# Fitting a nanobody to a Prevotella HIT domain protein

A lysine on a loop stands out at this site on a HIT domain-containing protein from Prevotella, offering both a charged tip and a long nonpolar stem. Nothing here was measured: every structure and outcome is a computed prediction.

Target sequence: MKSDPKDCLYCQNNETLHSLMLEVTELSVSRVFIFKEQTYKGRCLVAYKDHVDDLNLLSDDNRNAFMDDVARVTRAMQKLFHPDKINYGAYSDTLEHLHFHLVPKYTGGPDFGGVFRMNPQNIYLTDGEYAQMAEALRKELE

Starting nanobody: QVQLVESGGGLVQVGGSLRLSCVVSGSISFDGLTGWYRQAPGKRREMVADIMVIGIKFYAGSVKGRFTISRDNAKKTSYLQMNNVKPEDTGVYYCRLNYKGSYWGQGTQVTVSS

Co-folded model of the target and the binder:
Amino acid sequence: MKSDPKDCLYCQNNETLHSLMLEVTELSVSRVFIFKEQTYKGRCLVAYKDHVDDLNLLSDDNRNAFMDDVARVTRAMQKLFHPDKINYGAYSDTLEHLHFHLVPKYTGGPDFGGVFRMNPQNIYLTDGEYAQMAEALRKELE
Amino acid sequence: QVQLVESGGGLVQVGGSLRLSCVVSGSISFDGLTGWYRQAPGKRREMVADIMVIGIKFYAGSVKGRFTISRDNAKKTSYLQMNNVKPEDTGVYYCRLNYKGSYWGQGTQVTVSS
């Protein structure tokens, strides 16, 4: 591991984490979050449970379990949101803790056919709507 | 055969109101994301409003506070209530359902006159 957990928003469960996302549940080796910025309706994140800087640093068993967790979240998102596509992005230049963005995209919607924007800062839900989305996802992931 | 049929379009005066309806028929579940898109002449089709089966609603910034989307899952129907319409709301309005693929209606014309 190259990065320090003390500087990691996932490990510290800090104010920055809570400003960006809402934790939904834990899976076998992952924590699942809703991204608060919802330009891409239903956008989630899946972070590995421990501080690990890269996919290649996991054992085969843990890497397979992590990718299975990503796929479980994808299936839940497909059932709830019915996107035309889901884009997957693992961008760890500054936040090195292993995580994937799962970004649903819709024909005629933002950036279909191109690269998703990391934080458009455009569309936010109410606290009640976040809670409703989280509960729906949690039930699908049980 | 899946069909999405829009109704309720027409001519409306600036500041007025109009209600669009979209009925989905055929062998398809109405459990998906449904919504309304619009296209003005010379412009790309844009999202106006979307509503999830669980009721969470999304609006384009240009219509938020003026338009309201709703759905009646038992009737496989969505509605777009357009209040305080503006000239820039003029265009062809398309109903859409995302459920194991994208399905579109043929569109209904909305024309806002001053």

Numbering is sequential along each chain, not by an antibody scheme. At the start, the binder's CDR2 loop meets target Lys41 and the helix bearing Met133. CDR1 touches target Tyr106, and CDR3 reaches target His82, Asp84 and Thr107. Every swap is made in the binder, on the best design so far, called the parent.

## Mutant 1

Does swapping aspartate 50 to glutamate, arginine 96 to tyrosine, asparagine 98 to arginine and serine 102 to threonine weaken or strengthen predicted binding? It weakens it, so the parent stays.

Glu50 in CDR2 keeps the salt bridge to target Lys41. In CDR3, Arg98 takes over Arg96's bonds to target Asp84 and Thr107, but Tyr96 finds no steady partner and Thr102 loses serine's hydrogen bond to Asp84. Relocating the arginine may not cover those losses.

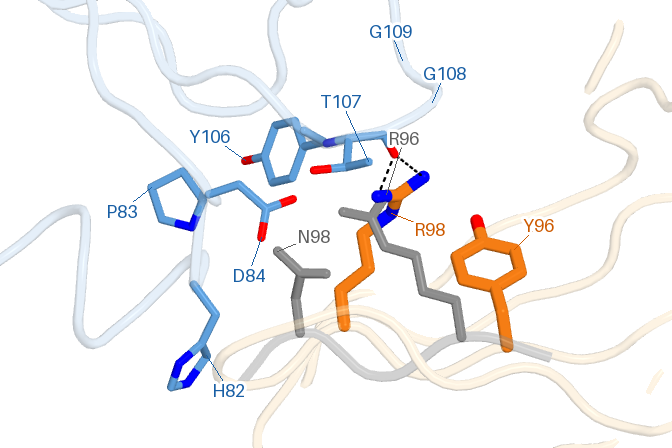
Asparagine 98 to arginine and arginine 96 to tyrosine, with old side chains gray, new ones orange and target residues, including Asp84 and Thr107, blue. Each close-up shows one of several predicted models, with close polar atoms joined by dashes; the text counts only contacts that most of the models share.

## Mutant 2

Is it true that swapping phenylalanine 58 to serine would leave binding unaffected? No, predicted binding rises, and this becomes the parent.

This CDR2 position still touches target Lys41 but lets go of Leu125. Elsewhere, binder Asp31 and Asn98 gain backbone hydrogen bonds to target His82, so the smaller side chain may let other loops settle.

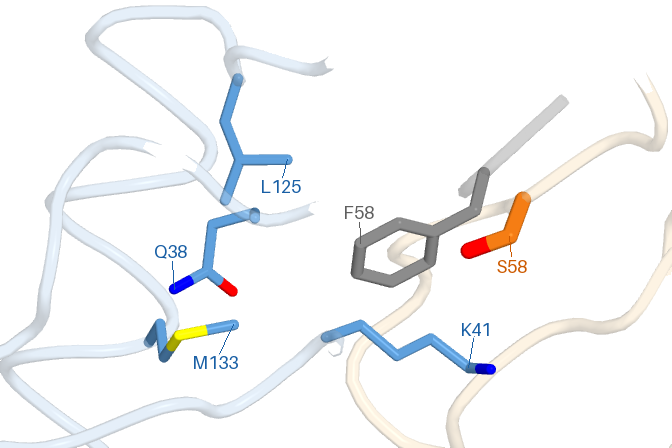
Phenylalanine 58 to serine, near target Lys41 and Leu125.

## Mutant 3

Is predicted binding preserved, improved or reduced after swapping serine 102 to glutamine? It is reduced, and the parent stands.

Serine has no steady contact from this CDR3 position, and glutamine only grazes target Asp84. Packing against target His82 passes from binder Tyr99 to Leu33 and Asn98, which does not clearly explain the drop.

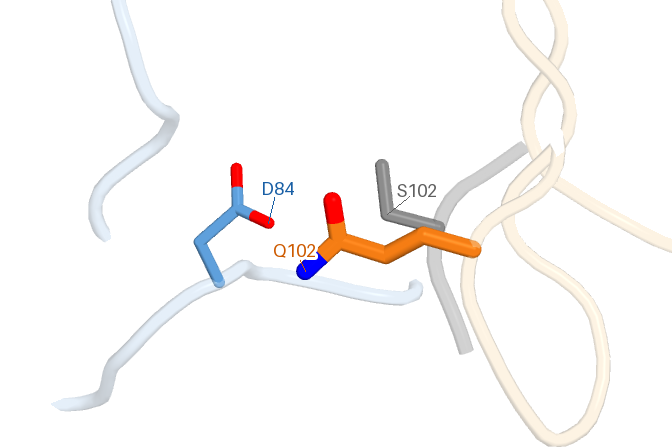
Serine 102 to glutamine, near target Asp84.

## Mutant 4

Should asparagine 98 to serine count as a gain-of-binding swap? No, it brings a large predicted loss and is dropped.

Asn98 hydrogen-bonds to target His82, whereas the shorter serine bonds to target Asp84. The binder shifts and its Arg96 loses the salt bridge to Asp84, suggesting that asparagine helps position CDR3.

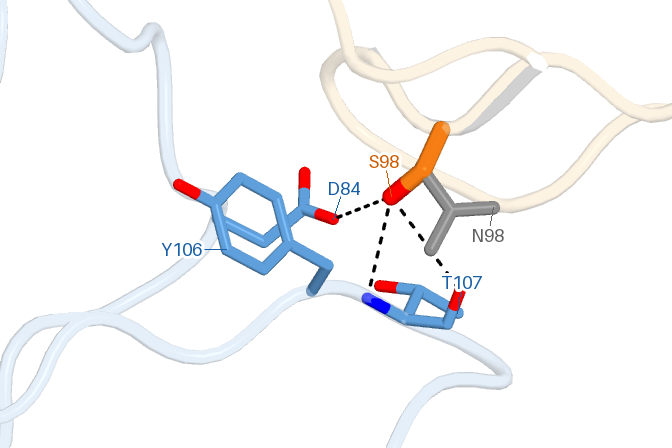
Asparagine 98 to serine near target Asp84, Tyr106 and Thr107, with the old binder laid onto the new pose.

## Mutant 5

What is the verdict on aspartate 31 to leucine, serine 58 to phenylalanine, arginine 96 to serine and serine 102 to glutamine: tighter, looser or the same? Tighter, by prediction, and all four carry forward.

The binder shifts, and the restored Phe58 now lies against target Gln38, Lys41, Ile123 and Leu125. Leu31 in CDR1 rests on target His82 and Gln102 on target Thr107, while position 96 gives up its salt bridge. Phe58 and Gln102 each fare worse in earlier comparisons, so their value probably depends on the pose. No single swap can take the credit.

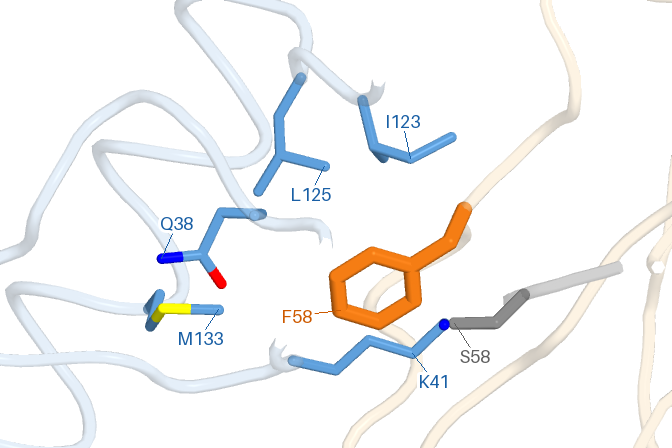
Serine 58 to phenylalanine, among target Gln38, Lys41, Ile123 and Leu125.

## Mutant 6

Does swapping phenylalanine 58 to aspartate and glycine 101 to histidine weaken or strengthen binding? It weakens predicted binding, and neither swap is kept.

Asp58 gains a salt bridge to target Lys41 but loses Gln38 and Leu125. In CDR3, His101 lacks glycine's backbone hydrogen bond to target Asp84. The new charge pair apparently cannot repay the combined cost.

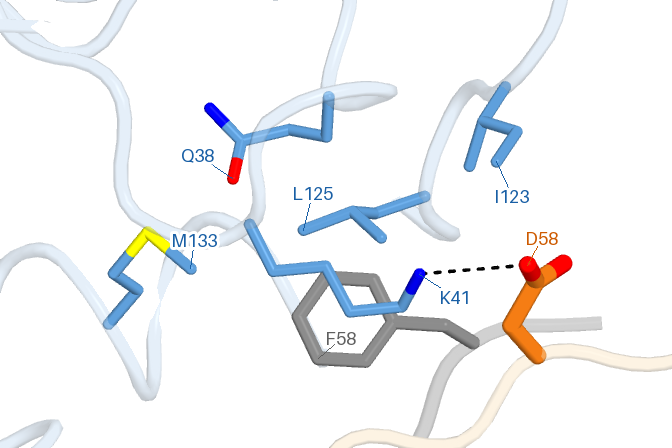
Phenylalanine 58 to aspartate, near target Lys41 and Ile123.

## Mutant 7

Would swapping methionine 52 to phenylalanine and lysine 57 to alanine leave binding unaffected? Yes, predicted binding is essentially unchanged, and the parent stays.

In CDR2, Phe52 keeps target Lys41 and Phe81 and exchanges Met133 for Tyr106, plausibly an even trade. Position 57 only brushes target Leu125 and Glu129, whether as lysine or alanine.

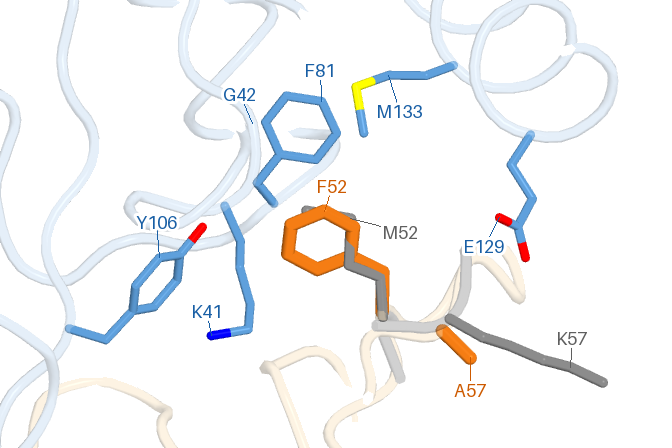
Methionine 52 to phenylalanine and lysine 57 to alanine, near target Phe81 and Glu129.

## Mutant 8

Is binding preserved, improved or reduced after swapping isoleucine 56 to glutamate and glycine 101 to threonine? Predicted binding is sharply reduced, and both are dropped.

The mutant cannot be placed reliably on the target. In the parent, Ile56 of CDR2 leans on target Gln132 and Met133, and Gly101 bonds to target Asp84. A charge against the helix or crowding in CDR3 could be responsible.

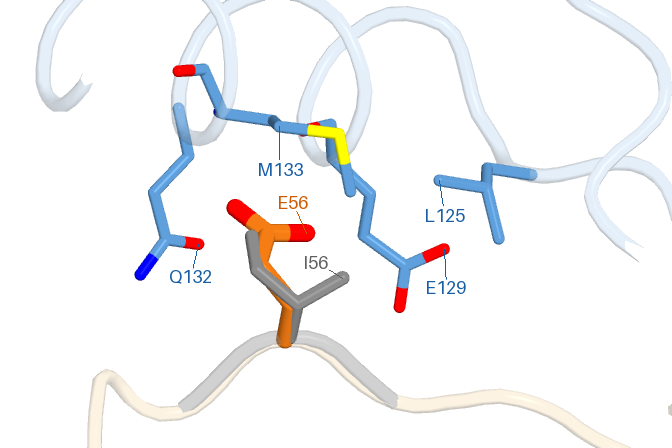
Isoleucine 56 to glutamate, laid onto the parent's pose near target Gln132 and Met133.

## Mutant 9

Do lysine 57 to arginine and tyrosine 99 to arginine make a gain-of-binding mutant? No, the predicted effect is neutral, and the parent remains.

Arg57, like lysine, scarcely reaches the target. In CDR3, Arg99 gives up tyrosine's packing against target His82, which suggests that this contact is dispensable.

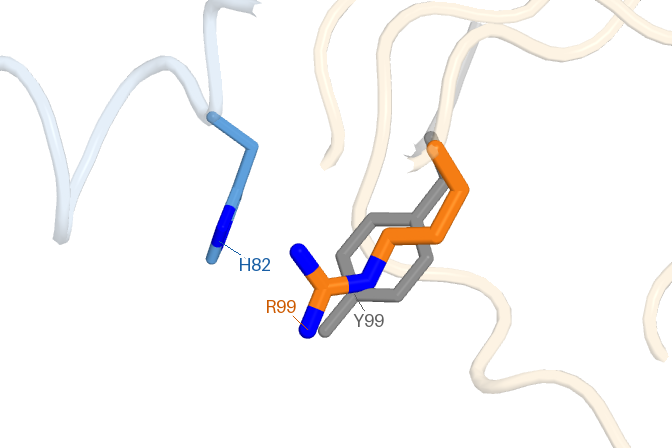
Tyrosine 99 to arginine, near target His82.

## Mutant 10

Is binding tighter, looser or the same with isoleucine 56 to arginine? Far looser, by prediction, so isoleucine stays.

No dependable pose emerges, and this time position 56 is changed alone. The helix surface at target Gln132 and Met133 seems to need a compact hydrophobic partner, which also fits the glutamate in mutant 8.

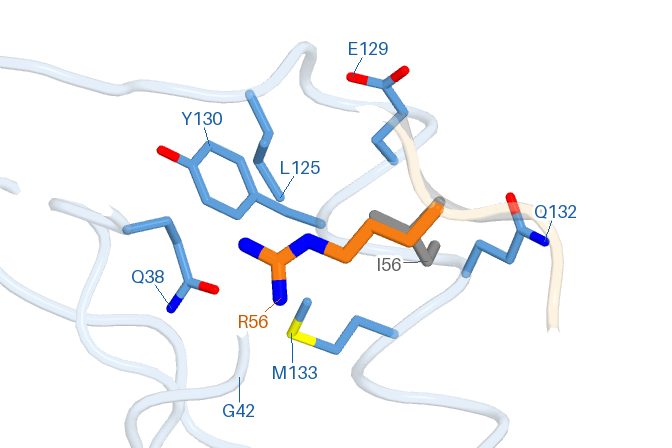
Isoleucine 56 to arginine, laid onto the parent's pose near target Glu129, Gln132 and Met133.

## Mutant 11

Does swapping aspartate 50 to glutamine and phenylalanine 58 to isoleucine weaken or strengthen binding? It greatly weakens predicted binding, and the parent holds.

Neutral Gln50 makes a hydrogen bond to target Lys41 in place of the salt bridge, and the smaller Ile58 loses target Gln38. Both may hurt, but their shares cannot be separated.

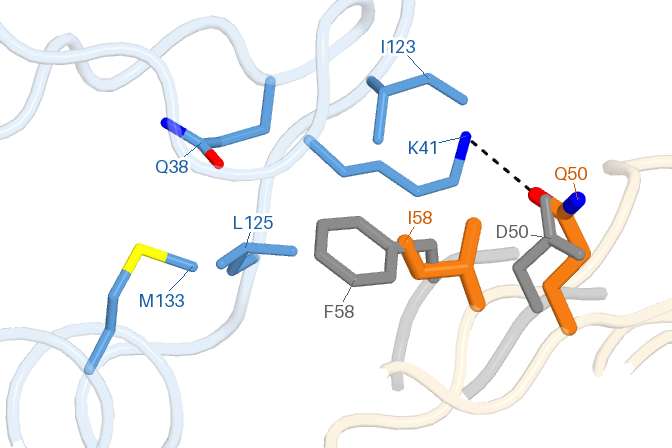
Phenylalanine 58 to isoleucine and aspartate 50 to glutamine, near target Gln38 and Lys41.

## Mutant 12

Is it true that methionine 52 to phenylalanine with lysine 57 to proline would leave binding unaffected? No, predicted binding rises, making this the parent.

Phe52 keeps target Lys41 and Phe81 and trades Met133 for Gly42. Pro57 sits against target Glu129, which lysine hardly reaches. Mutant 7 differs only by its alanine at 57, so proline makes the difference alongside Phe52, perhaps by adding contact and stiffening CDR2.

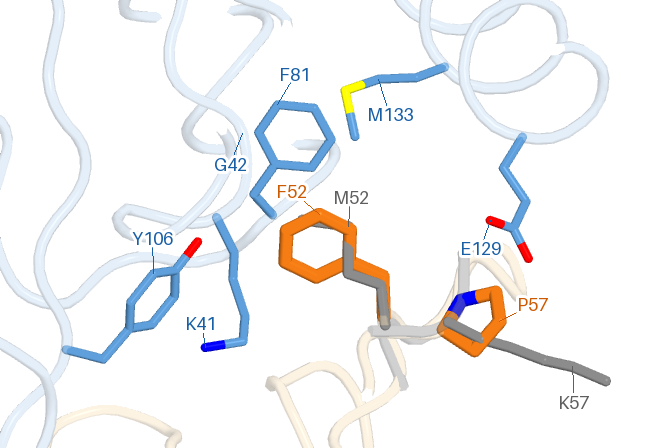
Methionine 52 to phenylalanine and lysine 57 to proline, near target Gly42, Phe81 and Glu129.

## Mutant 13

Is predicted binding preserved, improved or reduced after swapping phenylalanine 58 to leucine? It is reduced, so phenylalanine stays.

Leucine keeps target Lys41, Ile123 and Leu125 but misses Gln38 and Met133. In this pose, the ring's reach appears to matter beyond its hydrophobic character.

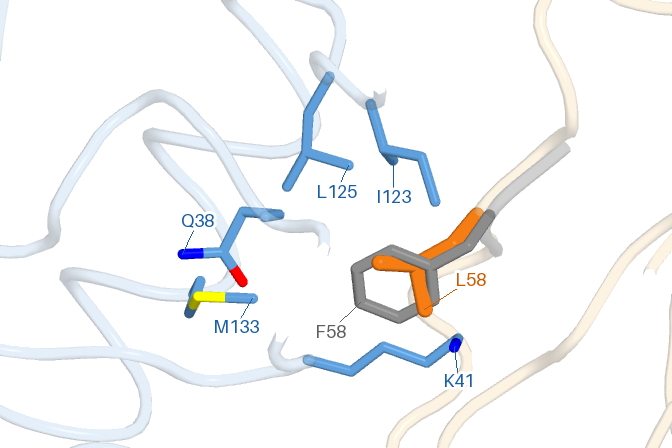
Phenylalanine 58 to leucine, near target Gln38, Leu125 and Met133.

## Mutant 14

Should proline 57 to aspartate be considered a gain-of-binding swap? No, predicted binding falls steeply, and proline is kept.

Where proline rests on target Glu129, aspartate puts one negative charge close to another. Repulsion is a likely cause, possibly together with a more flexible loop.

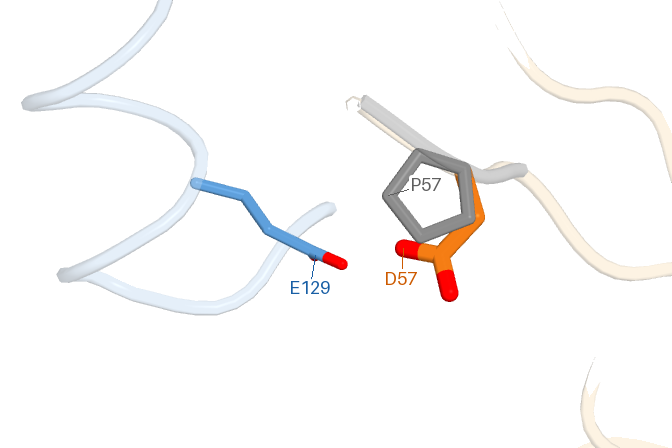
Proline 57 to aspartate, beside target Glu129.

## Mutant 15

What is the verdict on proline 57 to arginine with asparagine 98 to tyrosine: tighter, looser or the same? Much looser in the prediction, so the parent stays.

Arg57 replaces proline's packing with a salt bridge to target Glu129. Tyr98 spreads along target Tyr106 through Gly109 but lacks asparagine's hydrogen bond to Thr107, and binder Gly101 and Gln102 lose contacts. The bulky ring may disturb CDR3, or losing proline may outweigh the charge pair.

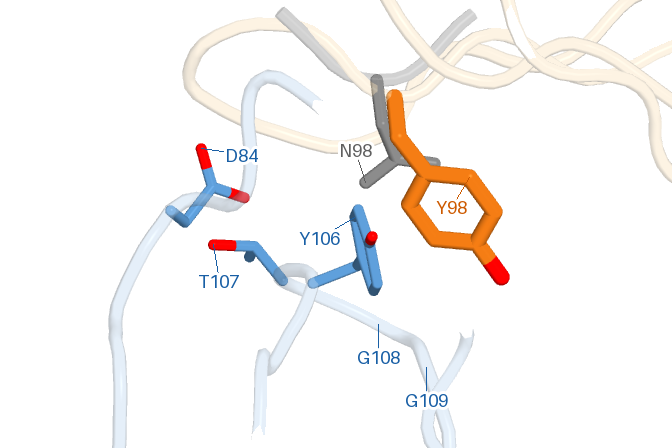
Asparagine 98 to tyrosine, near target Tyr106, Thr107 and Gly108.

## Mutant 16

Does swapping phenylalanine 52 to valine and proline 57 to tyrosine weaken or strengthen predicted binding? It weakens it severely, and both are discarded.

The pose is too uncertain to read contacts from. Valine may be too small to span target Lys41, Gly42 and Phe81, and tyrosine lacks proline's backbone constraint beside target Glu129.

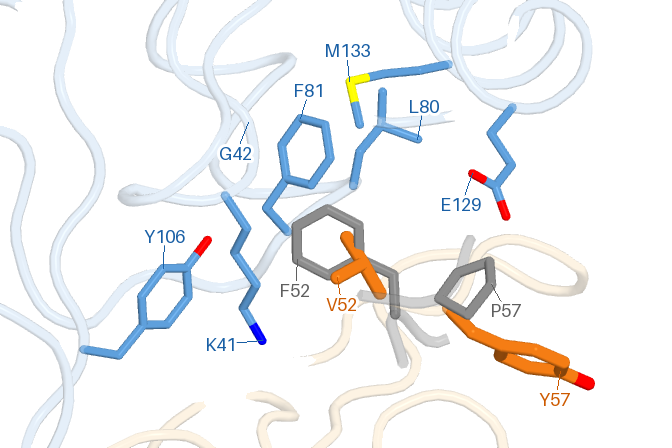
Phenylalanine 52 to valine and proline 57 to tyrosine, near target Phe81 and Glu129.

## Mutant 17

Would swapping leucine 33 to isoleucine and phenylalanine 52 to leucine leave binding unaffected? No, predicted binding drops, and the parent stands.

Ile33 in CDR1 keeps leucine's contacts with target Lys41 and Tyr106. Leu52 holds target Phe81 but loses Lys41 and Gly42, making it the likelier cause.

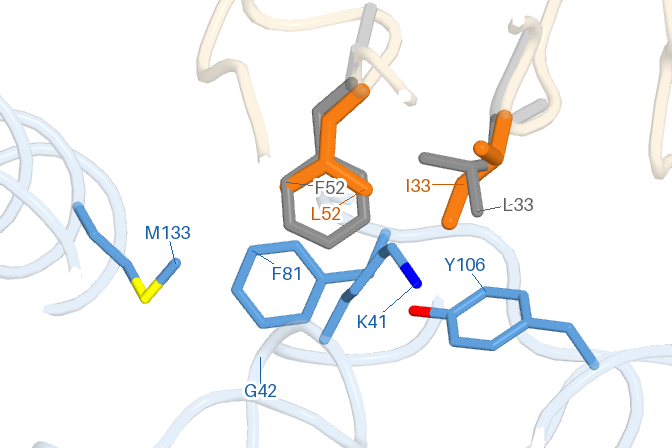
Phenylalanine 52 to leucine and leucine 33 to isoleucine, near target Lys41, Phe81 and Tyr106.

## Mutant 18

Is binding preserved, improved or reduced after swapping leucine 31 to arginine, phenylalanine 52 to asparagine, phenylalanine 58 to serine and tyrosine 99 to aspartate? Predicted binding is greatly reduced, and none is kept.

No trustworthy pose results. Both rings against target Lys41 give way to small polar groups, and two partners of target His82 become charged, probably removing too much nonpolar packing.

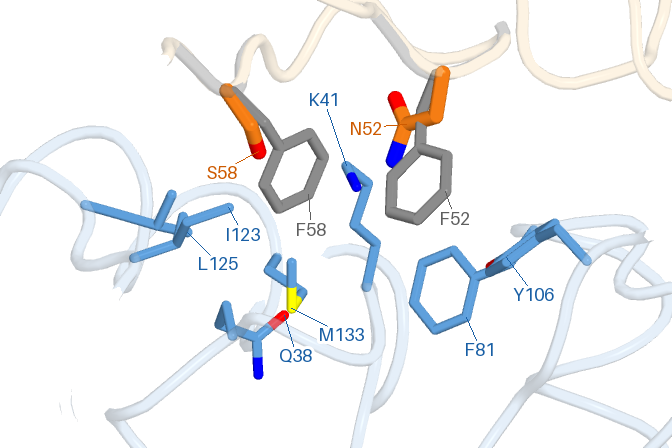
Phenylalanine 58 to serine and phenylalanine 52 to asparagine, laid onto the parent's pose near target Lys41 and Phe81.

## What this target wants

The best design is mutant 12, which builds on mutants 2 and 5. It is predicted to bind far better than the start, with a confidently modelled interface. Its net changes are Leu31, Phe52, Pro57, Ser96 and Gln102.

Final nanobody: QVQLVESGGGLVQVGGSLRLSCVVSGSISFLGLTGWYRQAPGKRREMVADIFVIGIPFYAGSVKGRFTISRDNAKKTSYLQMNNVKPEDTGVYYCSLNYKGQYWGQGTQVTVSS

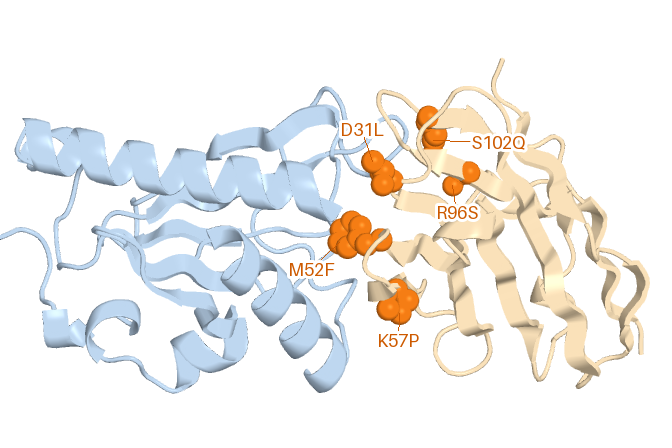
The final complex, with the target pale blue, the binder pale orange and side chains that differ from the start as orange spheres.

The predictions favor a CDR2 that meets both parts of target Lys41, with Asp50 pairing with its charge and Phe52 and Phe58 packing against it. Methionine also serves at 52, and the preference for a ring at 58 belongs to the final pose. Against the target helix from Glu129 to Met133, they favor hydrophobic Ile56 and rigid Pro57.

In CDR1, the favored design lays Leu31 on target His82 and Leu33 on target Lys41 and Tyr106. In CDR3, it keeps Asn98 and Gly101 hydrogen-bonded to target Thr107 and Asp84 respectively, while position 99 appears tolerant.

The predictions argue against a charge at binder position 56, an acid at 57, serine at 98 and, in this pose, a smaller side chain at 58. Combined swaps also caution against neutralizing 50, shrinking 52 or enlarging 98 or 101. A new salt bridge is no assurance of better predicted binding when packing and hydrogen bonds are lost with it.